Engineer: What is the target?

Analyst: The Toprim domain of RecR, a recombination protein from Bifidobacterium adolescentis. The site is a mostly helical surface with some adjoining loop residues.

Engineer: The target sequence is: SVICVVEEPKDVMSIERTREYRGMYHVLGGVINPMANVQPSDLNIAKLIERLKDSEVKEVILALNPNVEGEATTSFLSQLLSQTDIKVTRLASGLP

The starting binder, a nanobody, is: EVQLQASGGGLVQAGGSLRLSCAASRSIEGIFGAGWYRQAPGKQRELVASIILEIRINYPDSVKGRFAISRDNAENTVYLQMNSLKPEDTAVYYCNTLLDVAGEFWGQGTQVTVSS

Predicted structure:
Amino acid sequence: SVICVVEEPKDVMSIERTREYRGMYHVLGGVINPMANVQPSDLNIAKLIERLKDSEVKEVILALNPNVEGEATTSFLSQLLSQTDIKVTRLASGLP
Amino acid sequence: EVQLQASGGGLVQAGGSLRLSCAASRSIEGIFGAGWYRQAPGKQRELVASIILEIRINYPDSVKGRFAISRDNAENTVYLQMNSLKPEDTAVYYCNTLLDVAGEFWGQGTQVTVSS
Repeated sequence: SVICVVEEPKDVMSIERTREYRGMYHVLGGVINPMANVQPSDLNIAKLIERLKDSEVKEVILALNPNVEGEATTSFLSQLLSQTDIKVTRLASGLP
Repeated sequence: EVQLQASGGGLVQAGGSLRLSCAASRSIEGIFGAGWYRQAPGKQRELVASIILEIRINYPDSVKGRFAISRDNAENTVYLQMNSLKPEDTAVYYCNTLLDVAGEFWGQGTQVTVSS
């Protein structure tokens, strides 16, 4: 199965409106932002890792905003998940 | 700046064991993830063990059951216990960490040579 990672609950609605994604979502609750003192431990990443322990998930789609904070968060998650057997896809090339 | 020091490599006969250590040059907090990688001559670097937030541990099939990763947060050290070593395990082994400050840090490699 597939999990789509988003920043905020409202992003779920935006993706649902496309009617092109029918999988699960994970809401991070923010993005990494050194200027605002938001670190990875401040986000719902531990819960994401807990959900990924369930072997049913084979792909994670990173659907974060394409700004400095979103790219930093995408890079961190990509590096972290590269240490697993889970496929990581970025939404930058369009919807899955 | 955090520096990682990998140690414990050496020459060992097939079937033997080695324990690799990856120690930080200074106290670090917020280790989010840690991994061991290896690279043999002419090959790409590959992951051989990882531990994320002490929640998820991962090994590729080639080493599963033989290698074990662990960490000691009090000593800022990540370990790789390698058992039942085979000649194909011969490589330079590297460790890395992913810290809560959104940084990835790599250690210098340590050579592991397994004779047939």

How do they meet?

Analyst: I number each chain sequentially, without an antibody scheme. The binder's CDR1 lies against the target's P40, S41, I45 and F76. CDR2 covers the target's A46 to K53 and reaches Q83 and D85, while CDR3 meets P40, F76, Q79, L80 and Q83. All structures and binding changes here are computed by a model, not measured. Every edit is to the binder, and each candidate is compared with the best so far, the working design.

Engineer: Would you keep the D100V candidate or drop it?

Analyst: Drop it; predicted binding suffers badly. D100 in CDR3 rests against the target's P40, and with valine the model finds no reliable pose. That contact alone doesn't explain it. Aspartate may support the loop's shape in a way a branched, nonpolar side chain cannot.

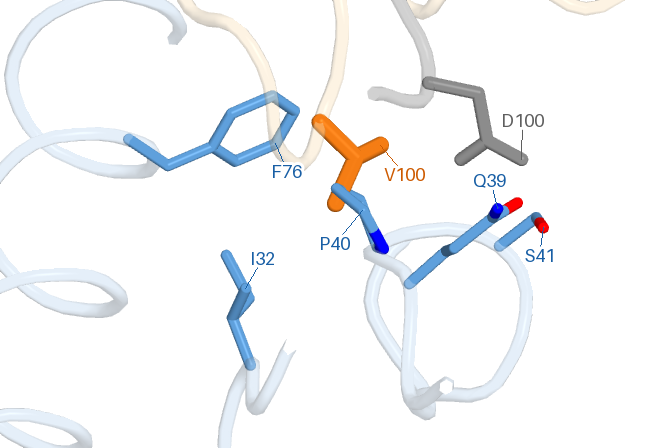
D100V overlaid on the earlier pose near the target's Q39, P40 and F76, with the old side chain gray, the new one orange and target residues blue. Only one of the repeated predictions is pictured each time, with dashes for its possible hydrogen bonds; the text counts only contacts that most of the models share.

Engineer: In the model, does N58F tighten or loosen the complex?

Analyst: It tightens the modelled complex. N58 in CDR2 only grazes the target's Q83, T84 and D85. Phenylalanine settles against T84 and D85, probably because its broad ring covers more of that loop. The binder's V101 also picks up the target's Q39. This becomes the working design.

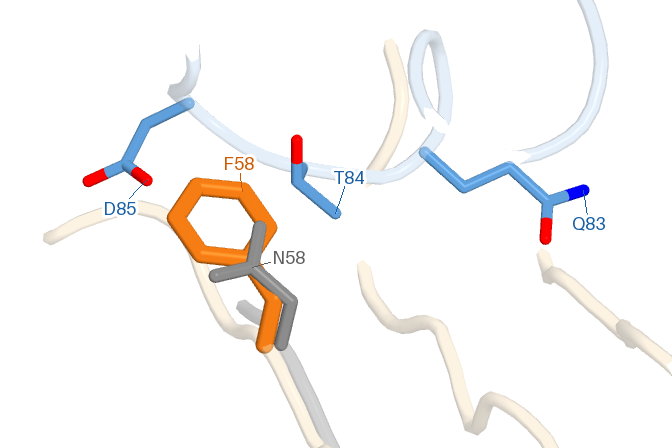
N58F beside the target's Q83, T84 and D85.

Engineer: I'm thinking about V101T with E104L. Worth it?

Analyst: Probably, yes; a gain in binding is predicted. Both are in CDR3. Threonine, shaped like valine but polar, trades the target's Q39 for I32 and P40. E104 hardly reaches the target's Q79, whereas L104 lies against it and adds a backbone hydrogen bond. The loop seems better seated, though neither edit can take sole credit. Both carry forward.

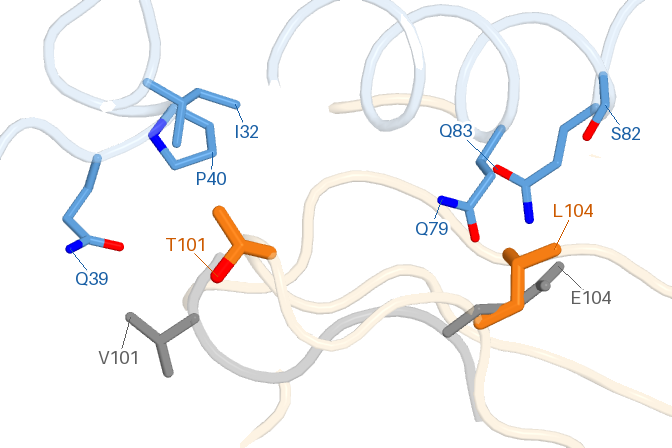
V101T and E104L, with the old binder overlaid on the new pose, near the target's I32, Q39, P40 and Q79.

Engineer: Are I52S, D100S and T101G together expected to increase affinity?

Analyst: No; a large decrease is expected, with no trustworthy pose. The binder's I52 in CDR2 normally covers the target's hydrophobic I49 and L80, while D100 and T101 meet P40. All three replacements are smaller, so lost surface is a plausible cause, but their effects can't be separated. The working design stays.

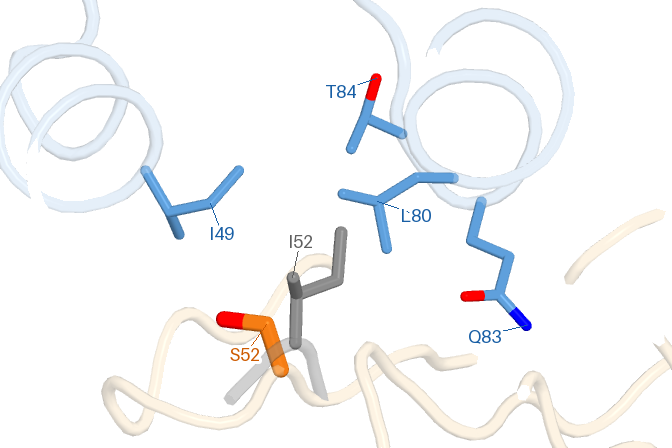
I52S overlaid on the earlier pose near the target's I49, L80, Q83 and T84.

Engineer: What would you anticipate from F58Y with N96S?

Analyst: A steep predicted decline, so neither is kept. In the working design, F58 leans on the target's D85, and N96 in CDR3 hydrogen-bonds to the target's Q83. The candidate has no dependable pose. Serine may be too short for that bond, or tyrosine's hydroxyl may fit poorly.

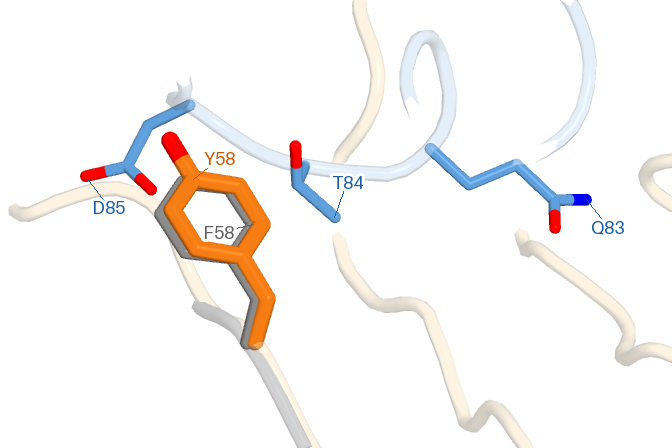
F58Y overlaid on the earlier pose beside the target's Q83, T84 and D85.

Engineer: Would F58N with L98F count as affinity-maturing?

Analyst: No, predicted affinity erodes, and the pair is dropped. Back to asparagine, position 58 only brushes the target's loop. L98 in CDR3 sits against the target's F76, Q79 and L80; phenylalanine keeps these and adds Q83. The binder's Y37 gains a hydrogen bond to Q83, and R56 loses the target's K53. Undoing N58F could account for the decline, so L98F itself remains uncertain.

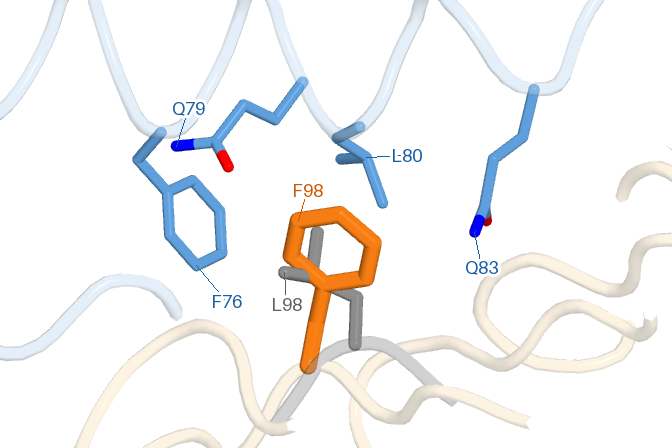
L98F among the target's F76, Q79, L80 and Q83.

Engineer: Keep or drop F32Y with R56L?

Analyst: Keep them; predicted binding improves. In CDR1, Y32 retains the target's P40 and F76 but lets go of S41. In CDR2, R56 has a salt bridge to the target's D85 and touches L52, K53, T84 and I86. Leucine instead lies on I49 and K53, and the binder's F58 regains T84. Nonpolar packing may outweigh the salt bridge, though the tyrosine could also contribute. This is the new working design.

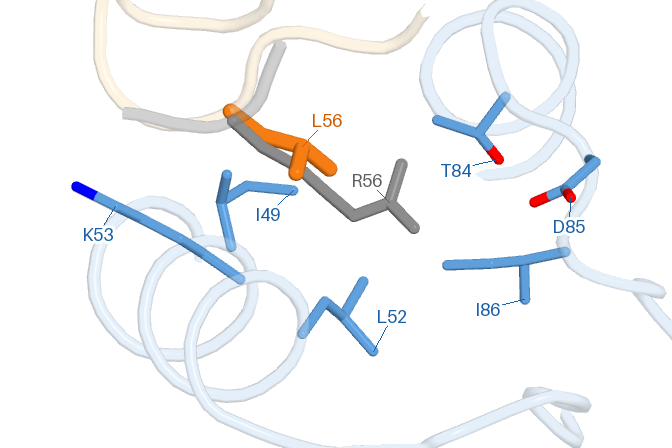
R56L near the target's I49, L52, K53 and D85.

Engineer: Does I52K tighten or loosen the modelled complex?

Analyst: It loosens it greatly in the model. Isoleucine covers the target's I49 and L80. Lysine keeps L80 and hydrogen-bonds to its backbone, but leaves I49. The binder's S50, I55 and L56 lose packing too, despite new hydrogen bonds from Y32 and Y37. A charge on this hydrophobic patch probably costs more than those bonds repay. Isoleucine stays.

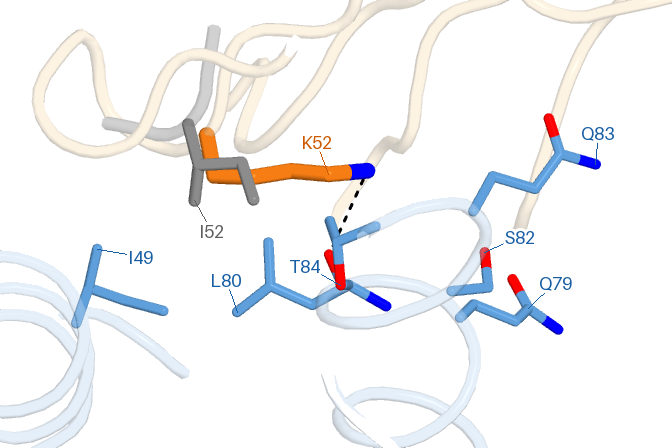
I52K near the target's I49, L80 and Q83.

Engineer: Is A102T worth it?

Analyst: Not for binding; essentially no change is expected. Neither alanine nor threonine at this CDR3 position holds a lasting contact with the target, so the added hydroxyl has no evident partner there. The working design is unchanged.

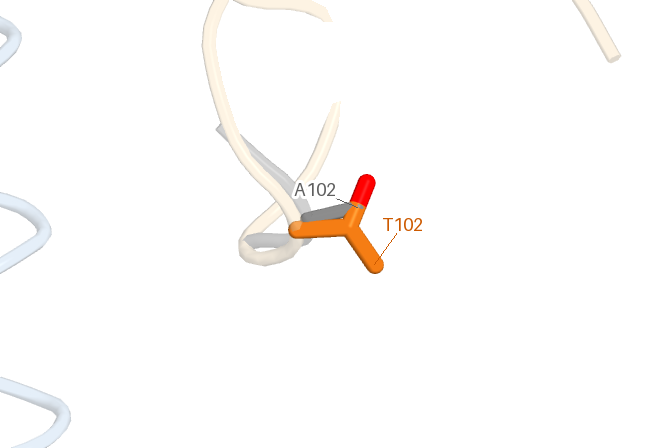
A102T, with no target residue close enough to be drawn.

Engineer: Is F58Q expected to increase affinity?

Analyst: No; it is expected to stay about level. The ring's packing on the target's T84 and D85 gives way to hydrogen bonds with D85 and its backbone. The binder's I52 gains T84, and L104 gains Q83 as L47 loses it. Glutamine, longer than the original asparagine, apparently reaches well enough to substitute for the ring. F58 stays.

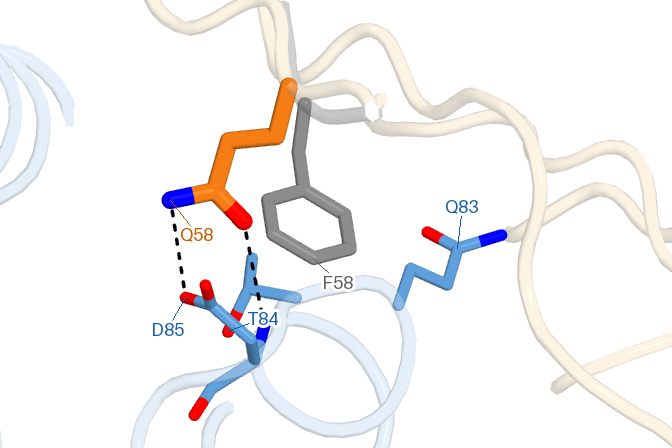
F58Q beside the target's Q83, T84 and D85.

Engineer: What do you anticipate for Y32N with G103P?

Analyst: A predicted decline, so both are set aside. The smaller N32 keeps the target's F76 but loses P40. In CDR3, glycine's faint contact with the target's Q79 disappears with proline. The binder's T101 also leaves the target's I32 and P40, and L104 stops packing on Q79. Losing the ring, stiffening the loop, or both could be responsible.

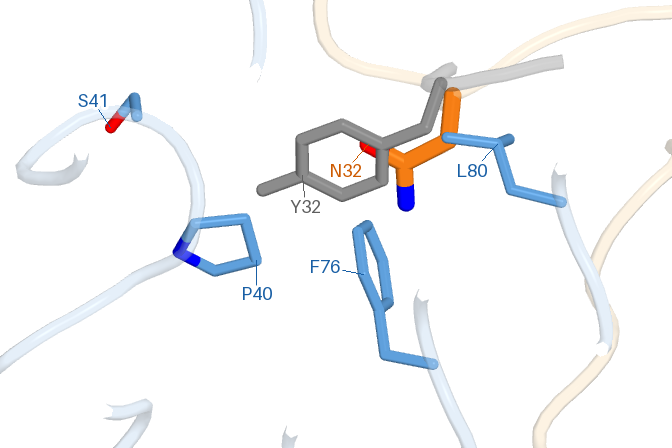
Y32N near the target's P40, S41, F76 and L80.

Engineer: Would A34Y with G35N mature affinity?

Analyst: No, predicted affinity falls sharply, and no convincing pose emerges. These small residues at the end of CDR1 just skim the target's Q83. Enlarging both may crowd Q83 or disturb the nanobody's own packing. Neither carries forward.

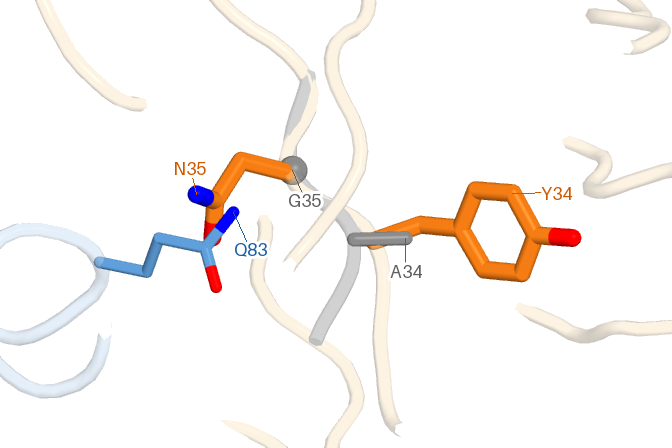
A34Y and G35N overlaid on the earlier pose near the target's Q83.

Engineer: Keep or drop I31A, A34L and A102T together?

Analyst: Keep them; binding is predicted to improve. The contacts don't explain why. Positions 31 in CDR1 and 102 stay off the target, L34 skims the target's Q83 as alanine does, and the binder's I55 loses packing on the target's K53. Since A102T alone is neutral, the CDR1 edits may help by shaping their loop. All three enter the working design.

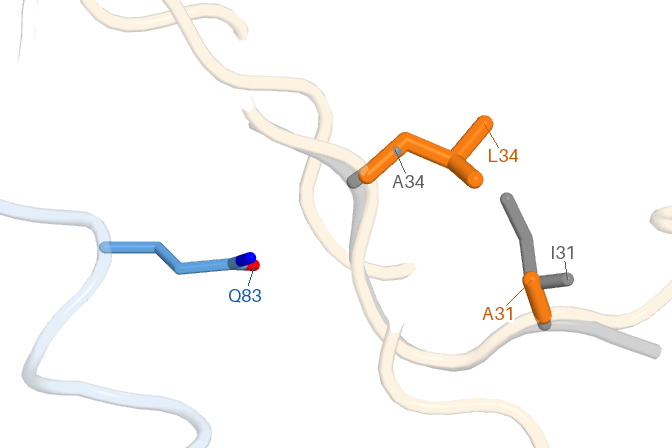
A34L and I31A, shown with the target's Q83.

Engineer: Do Y32L, L53M and I55N tighten or loosen the complex?

Analyst: They loosen the modelled complex considerably. L32 still meets the target's P40 and F76. In CDR2, M53 keeps the target's I45 and A46 but loses I49. I55 lies across the target's A46, I49 and E50, with a backbone hydrogen bond to K53; asparagine holds none of these. Nearby contacts rearrange, and F58 leaves the target's D85. Uncovering the helix around I49 is a plausible cause, though no edit is isolated. All are dropped.

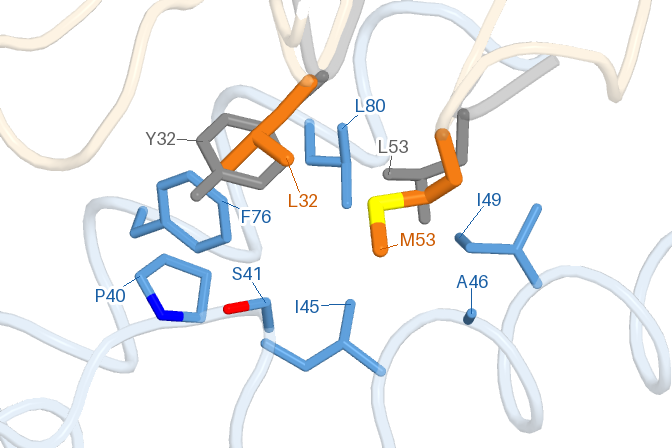
L53M and Y32L near the target's P40, I45, A46, I49 and F76.

Engineer: What about E29A, E54D and G103E? Worth it?

Analyst: Not for binding; no real change is expected. Positions 29 in CDR1 and 54 in CDR2 make no stable target contact before or after, and E103, like glycine, only grazes the target's Q79. The binder's T101 gains F76 and T102 a backbone hydrogen bond to Q79, while L53 loses A46. These peripheral positions seem tolerant, and the working design stands.

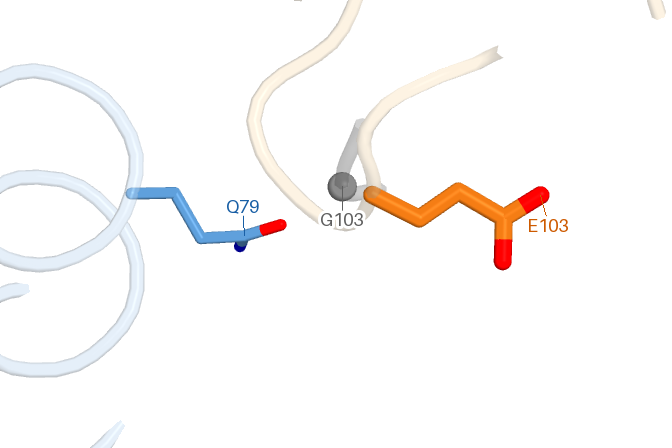
G103E beside the target's Q79.

Engineer: Is G33T with G103E expected to raise affinity?

Analyst: No; it is predicted to stay about the same. In CDR1, threonine turns glycine's glancing contact with the target's L80 and Q83 into packing, plus a hydrogen bond to Q83. E103 stays off the target. The binder's T101 and T102 gain contacts, while L47, L53 and I55 each lose one, so the changes may cancel. Neither edit is adopted.

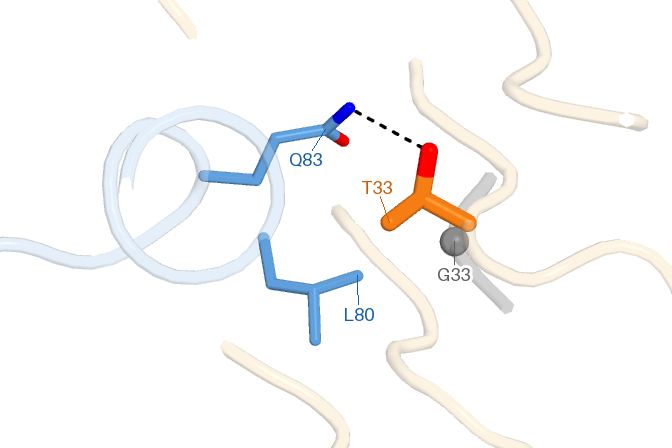
G33T next to the target's L80 and Q83.

Engineer: What would you anticipate from L34H with I52M?

Analyst: A decline in predicted binding. Histidine, like leucine, scarcely meets the target's Q83. Methionine keeps the target's L80 and Q83 but swaps I49 for T84. As with lysine, losing I49 accompanies a worse result, though histidine may share the blame. Both are dropped.

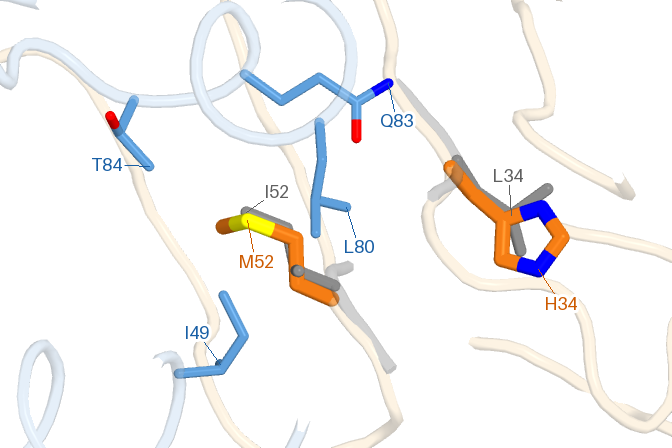
I52M and L34H near the target's I49, L80, Q83 and T84.

Engineer: Would G33T alone be affinity-maturing?

Analyst: No, predicted affinity stays flat. Threonine again packs on the target's L80 and Q83, which glycine only brushes. The binder's Y37 gains Q83 and T101 gains F76, but L104 loses packing on Q79. There seems to be room for threonine without net benefit, so glycine remains.

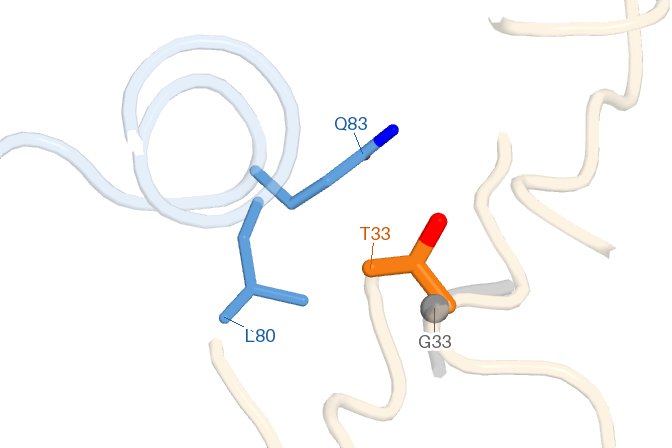
G33T beside the target's L80 and Q83.

Engineer: Keep or drop I52G, N96S and L98I together?

Analyst: Drop them; predicted binding suffers heavily, with no credible pose. Glycine removes the side chain covering the target's I49, L80 and Q83. Serine shortens the hydrogen-bond partner of Q83, and isoleucine moves the branch of the side chain facing the target's F76, Q79 and L80. Any of these could contribute.

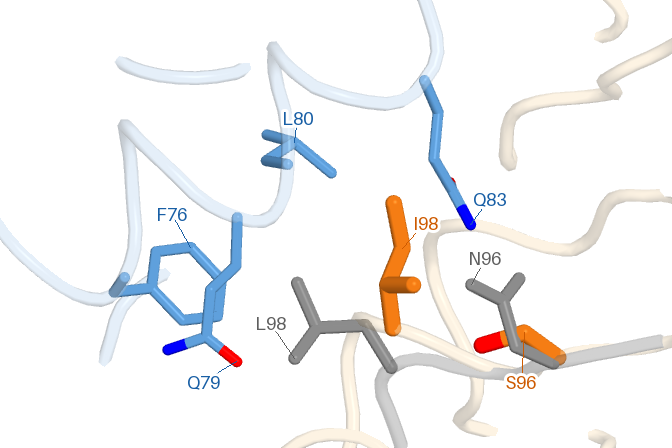
L98I and N96S overlaid on the earlier pose near the target's F76, Q79, L80 and Q83.

Engineer: Which design is best overall?

Analyst: The one carrying I31A, F32Y, A34L, R56L, N58F, V101T, A102T and E104L. It is predicted to bind far better than the start, with a confidently modelled interface.

Its sequence is: EVQLQASGGGLVQAGGSLRLSCAASRSIEGAYGLGWYRQAPGKQRELVASIILEILIFYPDSVKGRFAISRDNAENTVYLQMNSLKPEDTAVYYCNTLLDTTGLFWGQGTQVTVSS

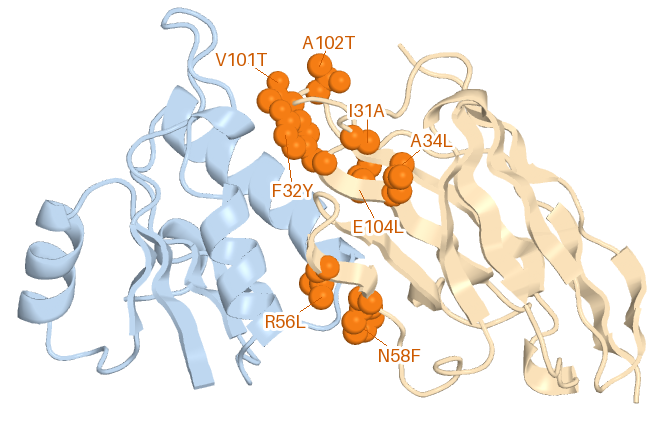
The whole final complex, with the target pale blue, the binder pale orange and side chains that differ from the start as orange spheres.

Engineer: So what does this target want from a binder?

Analyst: The predictions favor nonpolar cover for the target's I49, F76 and L80. The binder's I52, L53, I55 and L56 supply it around I49, while L98 and an aromatic ring at 32 meet F76. The target's Q83 takes hydrogen bonds from the binder's N96 and, through its backbone, S50, with the framework's L47 alongside. Binder position 58 suits either phenylalanine or glutamine reaching the target's D85. In CDR3, the favored combination keeps D100, with T101 on the target's I32 and P40 and L104 on Q79.

The predictions argue most directly against lysine at binder position 52 and valine at 100. From combined edits, they also caution against shrinking 52 or 96, putting asparagine at 32 or 55, and enlarging 34 and 35 together. Extra contacts alone don't guarantee a predicted gain, particularly when cover of the target's I49 is lost.